# Shaping a Minibinder Against GrdX

Our starting design was a helical minibinder of 83 residues, which sat with its second helix along the GrdX protein of Falseniella ignava.

Target sequence, possibly a single domain: MKERQVAIISNNRLIQDRFENVISIDGDFRDVLLKVRDYIHLNYRPVTHPLPSSSRMFLSPIRTIILTKGMLSDSIEVIESSIQKYDTTLGERQPDWAHREDYELIDAELFQSSLAEIGYLFS

Starting binder: SMTKIKKALIALFKRAAKRNPKALIARLAVLEAIGDRMAAYYQDPNDHEEIRREGDRLYDALKPIMNEEDVKVFNEAMAAALS

Predicted starting complex, target first:
């Protein structure tokens, strides 16, 4: 596998269809977080916090996380606490797959804004 | 419907964000607020007080980057959501 300076982990079909180098996840938000943890152990760090700031968006099954090379010393603690907070916050509720397309649209806009900030353009 | 409102809000955000390209945290906050407003409706479309509260939070997040025309568009979209 080529060494990547930027890794994009996503279960969003809008992102998977547009980018050749996306690490595609077949699963939900939690599955994305688990793959992010794997990449942190491969010396990556998330560009933005793994979790949304609002608990309502924990019901979204859709997540895209951008990582760069260079793990920070607290990255493992951050991702482990994020997975625990995800589980605690979601509880026994199921992800809201019925509105998948709406969540994919918002996630794609969040991703595009993050890319523009780090100098990437969505094309 | 909600699909129409969602498209209107995203289009409004994109227009306003072009005028304010440097504020990543503010842009992320707006997009999350749009998501929150939609999720509140999906969880209980009859909880009008909660849906209104999330709409007010969305307005507050958008307000710093909206011009007068944007406010008109926002108000029209939100009025359509209540009818």
């Amino acid at each position: 596998m080529k060494e990547r300076q930027v890794a994009i982990i996503s279960n969003n079909r809008l992102i998977q269809d547009r980018f050749e180098n996306v690490i595609s996840i077949d699963g939900d938000f939690r599955d994305v977080l688990l793959k992010v943890r794997d990449y942190i152990h491969l010396n990556y760090r998330p560009v933005t916090h793994p979790l949304p700031s609002s608990s309502r968006m924990f019901l979204s099954p859709i997540r895209t996380i951008i990582l760069t090379k260079g793990m920070l010393s607290d990255s493992i603690e951050v991702i482990e606490s994020s997975i625990q907070k995800y589980d605690t916050t979601l509880g026994e509720r199921q992800p809201d797959w019925a509105h998948r397309e709406d969540y994919e649209l918002i996630d794609a806009e969040l991703f595009q804004s993050s890319l523009a900030e780090i100098g990437y353009l969505f094309s | 419907s909600m699909t129409k409102i969602k498209k209107a809000l995203i289009a409004l955000f994109k227009r306003a964000a072009k005028r304010n390209p440097k504020a990543l945290i503010a842009r992320l906050a707006v997009l999350e607020a749009i998501g929150d407003r939609m999720a509140a409706y999906y969880q209980d479309p009859n909880d009008h007080e909660e849906i209104r509260r999330e709409g007010d939070r969305l307005y507050d997040a958008l307000k710093p980057i909206m011009n007068e025309e944007d406010v008109k568009v926002f108000n029209e979209a939100m009025a359509a959501a209540l009818s």

Every structure and binding effect here was a model prediction, and experiments might tell a different story.

From the binder's helix 2, L31, I34 and M38 covered a patch around the target's I106 and L110, while E32 and D36 hydrogen-bonded to the target's S53 and S54. Helix 1 paired K6 and K14 with the target's D102 and E109. Helix 3 offered E50 and E54 to the target's R56.

Each design was built on the best one so far, which we'll call the parent sequence. All swaps were in the binder.

## 1. L31V

With L31V in place, the target was predicted to be engaged about as well as by the parent sequence, which stayed. On helix 2, valine met the target's E109 and L110 just as leucine had, so the shorter side chain apparently sufficed. Nearby, the binder's R27 gained a salt bridge to E109, without net benefit.

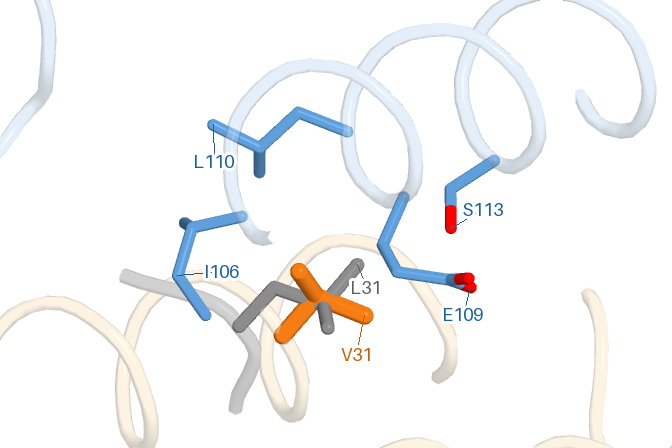
L31V, with the old side chain in gray, the new in orange, and target residues I106, E109, L110 and S113 in blue. Only one of the repeated predictions is pictured each time, with dashes for its possible hydrogen bonds; the description keeps to bonds found in a majority of the models.

## 2. I34V and A40N

In the complex, I34V with A40N was modelled as an affinity-reducing change, and both were dropped. These helix 2 positions had rested against the target's I106 and R56, respectively. The variant could not be placed reliably, so we can't say what went missing or which swap was responsible.

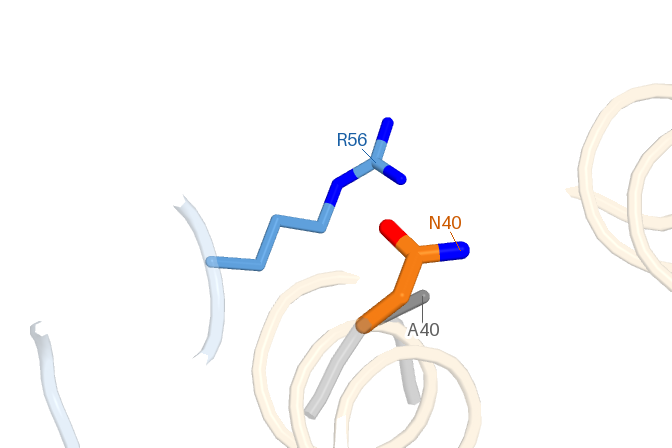
A40N beside the target's R56.

## 3. R27M

With R27M, predicted binding weakened, and arginine stayed. This helix 2 residue had only grazed the target's S113, and the methionine variant gave no trustworthy arrangement. Losing a positive charge near an acidic stretch of GrdX may have mattered, but that faint contact did not explain the result.

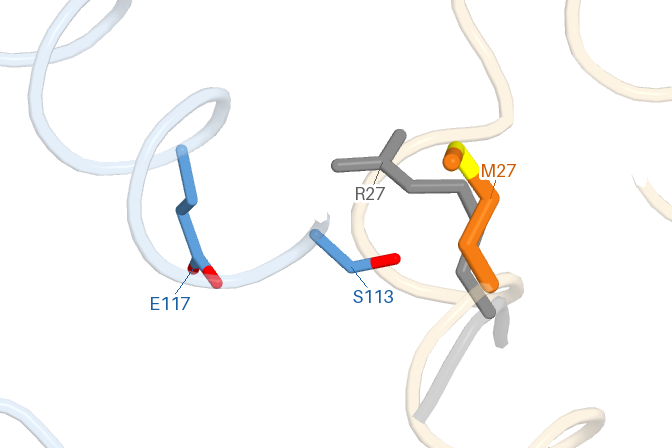
R27M with the target's S113 and E117.

## 4. L24F

Within the binder, L24F did not appreciably alter computed affinity, and it was not kept. Leucine, early in helix 2, had leaned on the target's E117; phenylalanine reached S113 and S114 as well. Notice that those neighbors were polar, and perhaps offered a hydrophobic ring little reward.

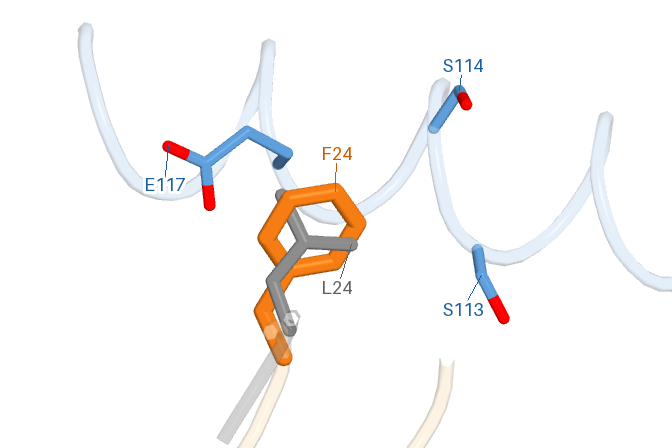
L24F with the target's S113, S114 and E117.

## 5. A39E

Against the parent sequence, A39E lost on predicted affinity and was set aside. This helix 2 alanine had touched the target's R56, so you might have expected glutamate to form a salt bridge. Yet no dependable complex emerged. One reading is that the site was too enclosed for a charge, which is costly to strip of water.

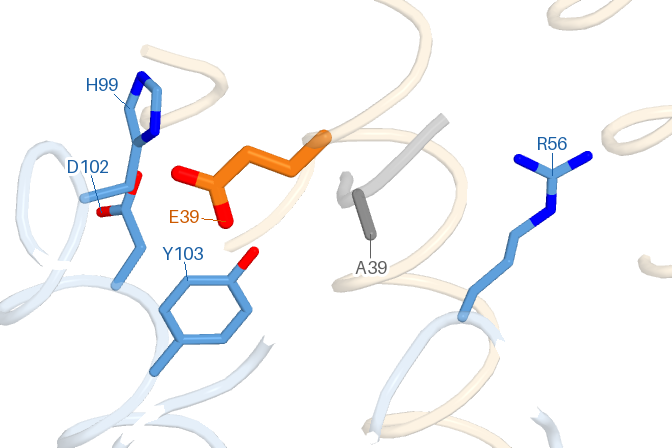
A39E laid onto the earlier design's pose, with the target's R56, H99, D102 and Y103.

## 6. I25E

For I25E, predicted affinity rose sharply, and this design became the parent sequence. Neither isoleucine nor glutamate at this helix 2 position kept any consistent contact with GrdX, so the interface offered no explanation. Glutamate might have suited the binder's own fold or surface better, though that is conjecture.

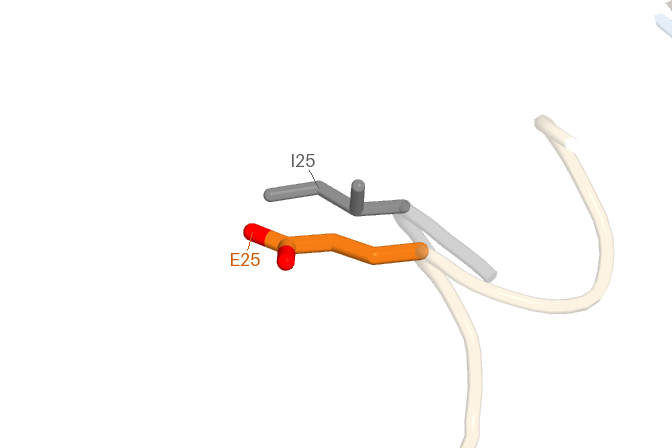
I25E, with no target residue near enough to draw.

## 7. R37L and A39I

With R37L and A39I in place, the target was predicted to be engaged far better, and both helix 2 swaps were carried forward. Position 37 had no lasting target contact before or after. At 39, alanine had met only the target's R56, whereas isoleucine also reached M57 and Y103, although the binder's Q43 let go of the target's L59.

Filling space against a methionine and an aromatic ring is a plausible job for isoleucine. Still, the swaps arrived together, and neither can claim the gain alone.

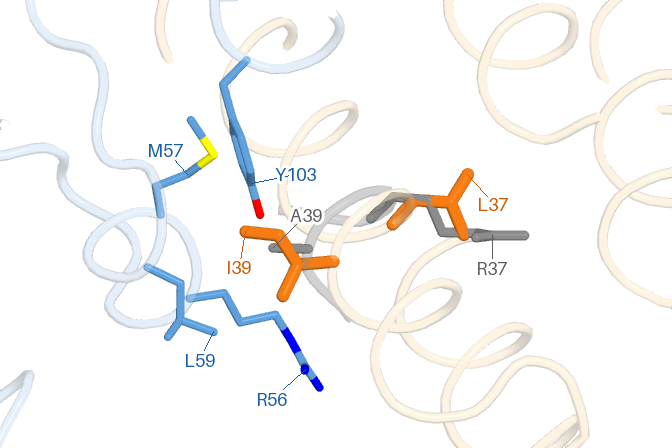
A39I and R37L with the target's R56, M57, L59 and Y103.

## 8. I10V

For the bound complex, I10V was computed to be roughly affinity-neutral, and isoleucine remained. From helix 1, it had touched the target's I106 and E109; valine, a carbon shorter, retained only E109. That particular contact with I106 seemed to contribute little.

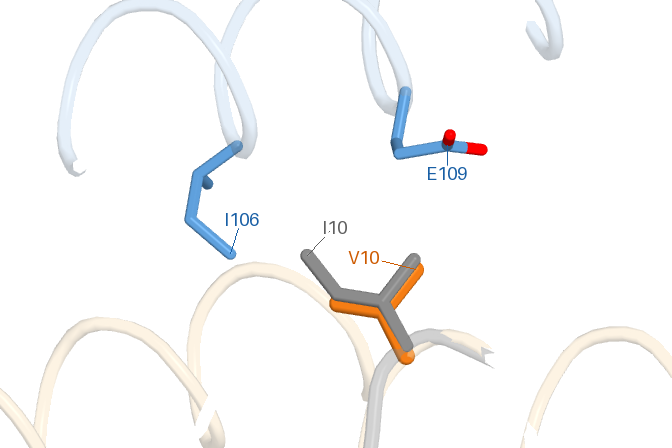
I10V with the target's I106 and E109.

## 9. D36F

With D36F, modelled binding weakened greatly, and the swap was discarded. Aspartate on helix 2 had hydrogen-bonded to the target's S54 and lain against R56. The variant's placement was too uncertain to read, but phenylalanine cannot supply that hydrogen bond, and its bulk probably suited this polar spot poorly.

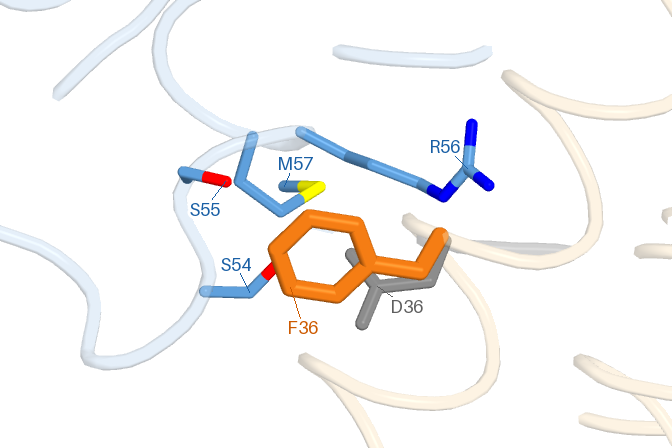
D36F laid onto the earlier design's pose, with the target's S54, S55, R56 and M57.

## 10. I39W

Within the binder, I39W greatly decreased predicted affinity, so isoleucine stayed. Tryptophan still met the target's R56 and picked up L59, but gave up M57 and Y103. The binder's Q43 also lost its hydrogen bond to R56. The likely lesson concerned size: the large ring system seemed unable to settle where isoleucine had fitted.

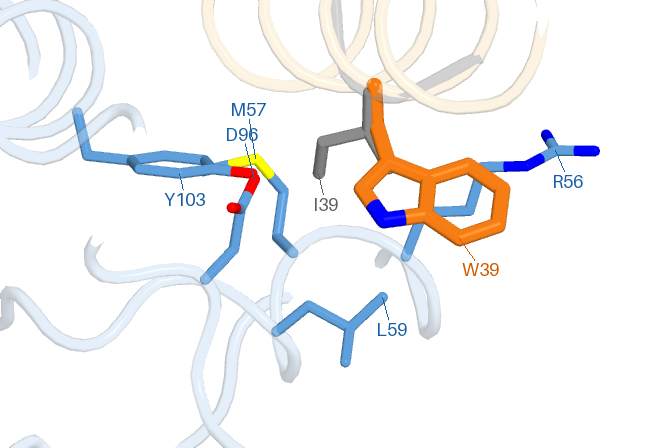
I39W with the target's R56, M57, L59, D96 and Y103.

## 11. K6L

Against the parent sequence, K6L won on predicted affinity and was carried forward. Lysine on helix 1 had formed a salt bridge with the target's D102 and touched I106. Leucine surrendered the bridge but stayed against both residues and added the target's L105, which the binder's I10 now reached too.

Why might that trade pay? Water competes with exposed salt bridges, so covering the hydrophobic L105 and I106 was plausibly worth more.

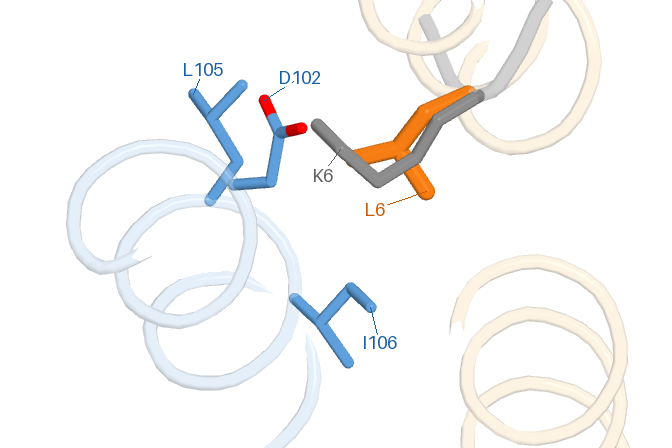
K6L with the target's D102, L105 and I106.

## 12. E50K

For E50K, expected affinity stayed about level, and the parent sequence stood. Here a helix 3 salt bridge to the target's R56 gave way to a positive charge beside it, and the binder's R53 came close as well. The contacts did not explain this tolerance, though the binder's E54 may have cushioned the repulsion.

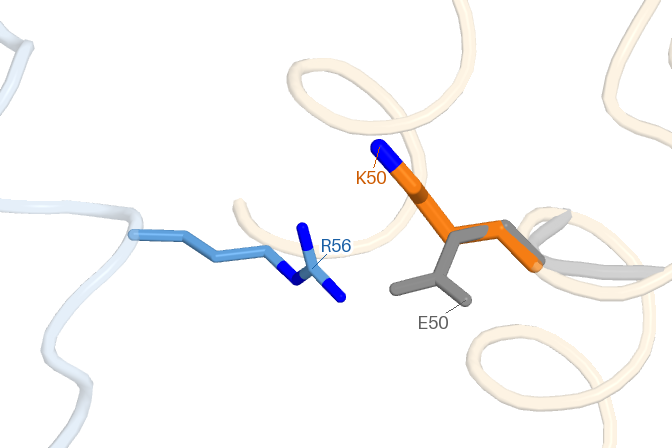
E50K beside the target's R56.

## 13. D36Y and I39D

With D36Y and I39D in place, modelled engagement was far worse, and neither was kept. Tyrosine lay against the target's S54 and M57 without the old hydrogen bond. Aspartate at 39 lost M57 and merely brushed R56 and Y103. Helix 1 also shed contacts with the target's D102, L105 and I106. Either swap could have done the damage, given the earlier losses with bulk at 36 and charge at 39.

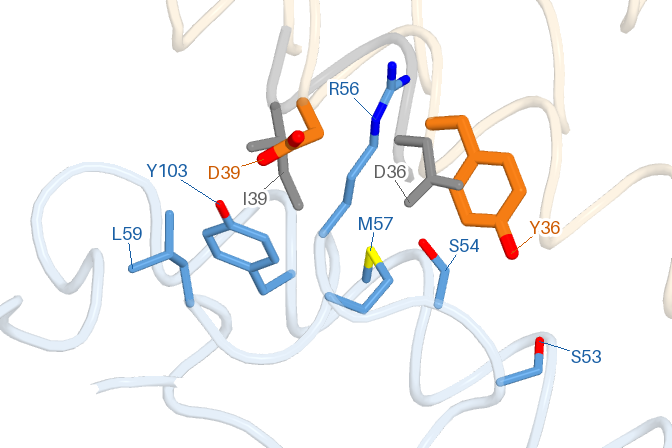
D36Y and I39D with the target's S53, S54, R56, M57, L59 and Y103.

## 14. N20K and Q43E

In the complex, N20K with Q43E was predicted to be about affinity-neutral, and both were left behind. Position 20, in a loop, had no regular target partner either way. On helix 2, position 43 exchanged a hydrogen bond to the target's R56 for a salt bridge, suggesting that either polar link could serve.

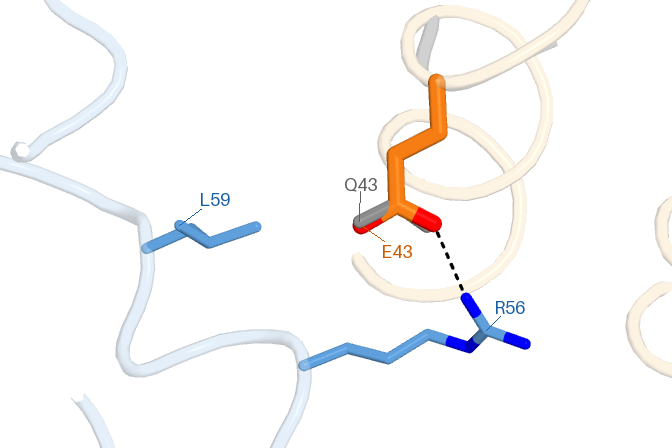
Q43E with the target's R56 and L59.

## 15. E54D

With E54D, computed binding held steady, and glutamate was retained. The shorter acid on helix 3 still lay against the target's R56 and kept the salt bridge. Arginine's long, flexible side chain presumably accommodated the difference in reach.

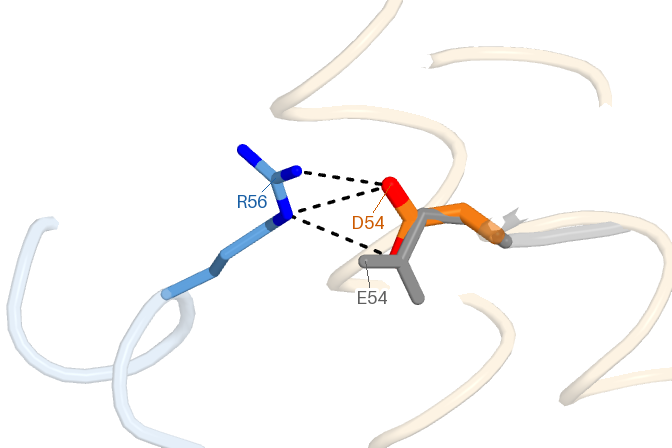
E54D beside the target's R56.

## 16. L24M

Within the binder, L24M left predicted affinity essentially unaltered and was not adopted. Methionine kept the target's E117 while exchanging S113 for T48 and S114. Further along helix 2, I34 took over from M38 against the target's I106. As with phenylalanine, position 24 seemed to accept a different hydrophobic shape without profiting.

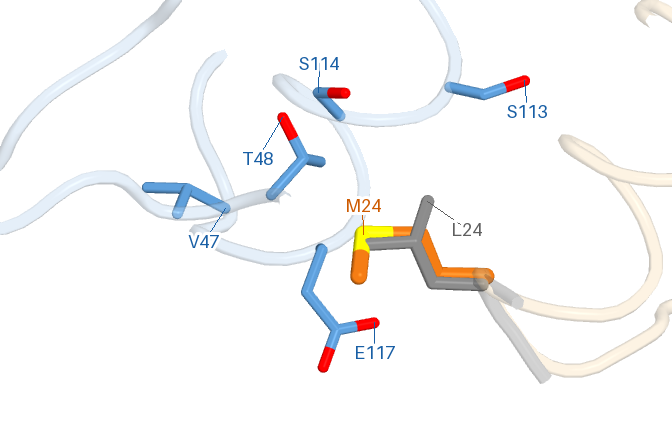
L24M with the target's V47, T48, S113, S114 and E117.

## 17. E32Q

Against the parent sequence, E32Q roughly tied on modelled affinity, so glutamate stayed. On helix 2, glutamine preserved the contact with the target's P52 and the hydrogen bonds to the backbone and side chain of S53. Hydrogen bonding, it appeared, could do the job without the charge.

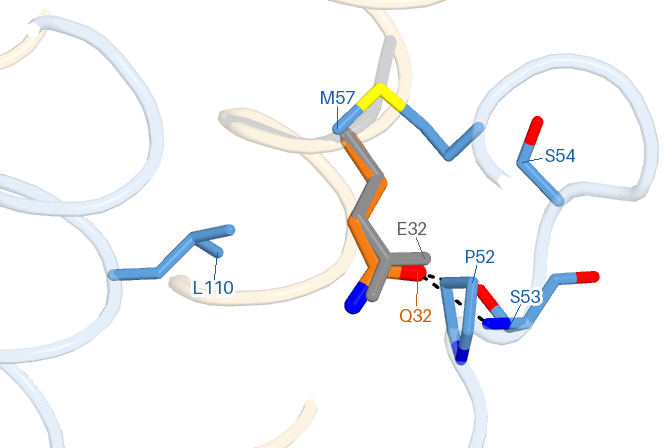
E32Q with the target's P52, S53, S54, M57 and L110.

## The resulting binder

The best design overall carried K6L, I25E, R37L and A39I. It was predicted to bind far better than the start, with a confidently modelled interface.

Final binder: SMTKILKALIALFKRAAKRNPKALEARLAVLEAIGDLMIAYYQDPNDHEEIRREGDRLYDALKPIMNEEDVKVFNEAMAAALS

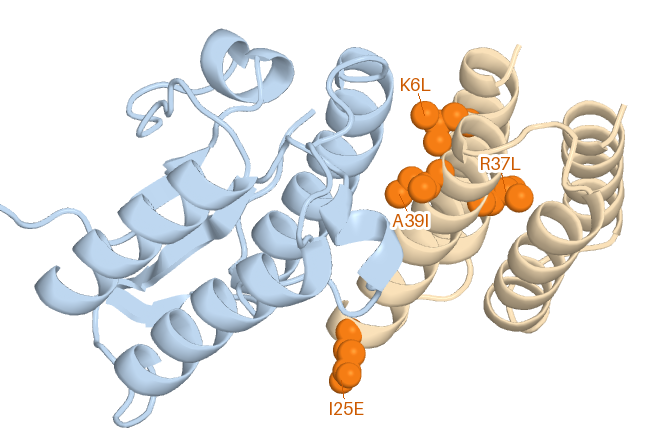
The whole final complex, with GrdX in pale blue, the binder in pale orange, and side chains that differ from the start as orange spheres.

## What GrdX wanted from a binder

So what did the predictions favor? First came hydrophobic cover for the target's L105, I106 and L110, supplied by the binder's L6, I10, L28, L31 and M38, with leucine preferred to lysine at 6. Alongside that, they favored a medium-sized hydrophobic residue at 39, against the target's R56, M57 and Y103.

They also favored polar partners for the target's serine loop: aspartate at binder position 36 for S54, and glutamate or glutamine at 32 for S53. The binder's Q43, E50 and E54 surrounded the target's R56 but tolerated the swaps tried. Away from the interface, the binder's E25 helped for unexplained reasons, while L37 was never tested apart from I39.

The things to avoid, by these predictions, were aromatic rings at 36, an acid or tryptophan at 39, methionine in place of R27, and the pairing of I34V with A40N.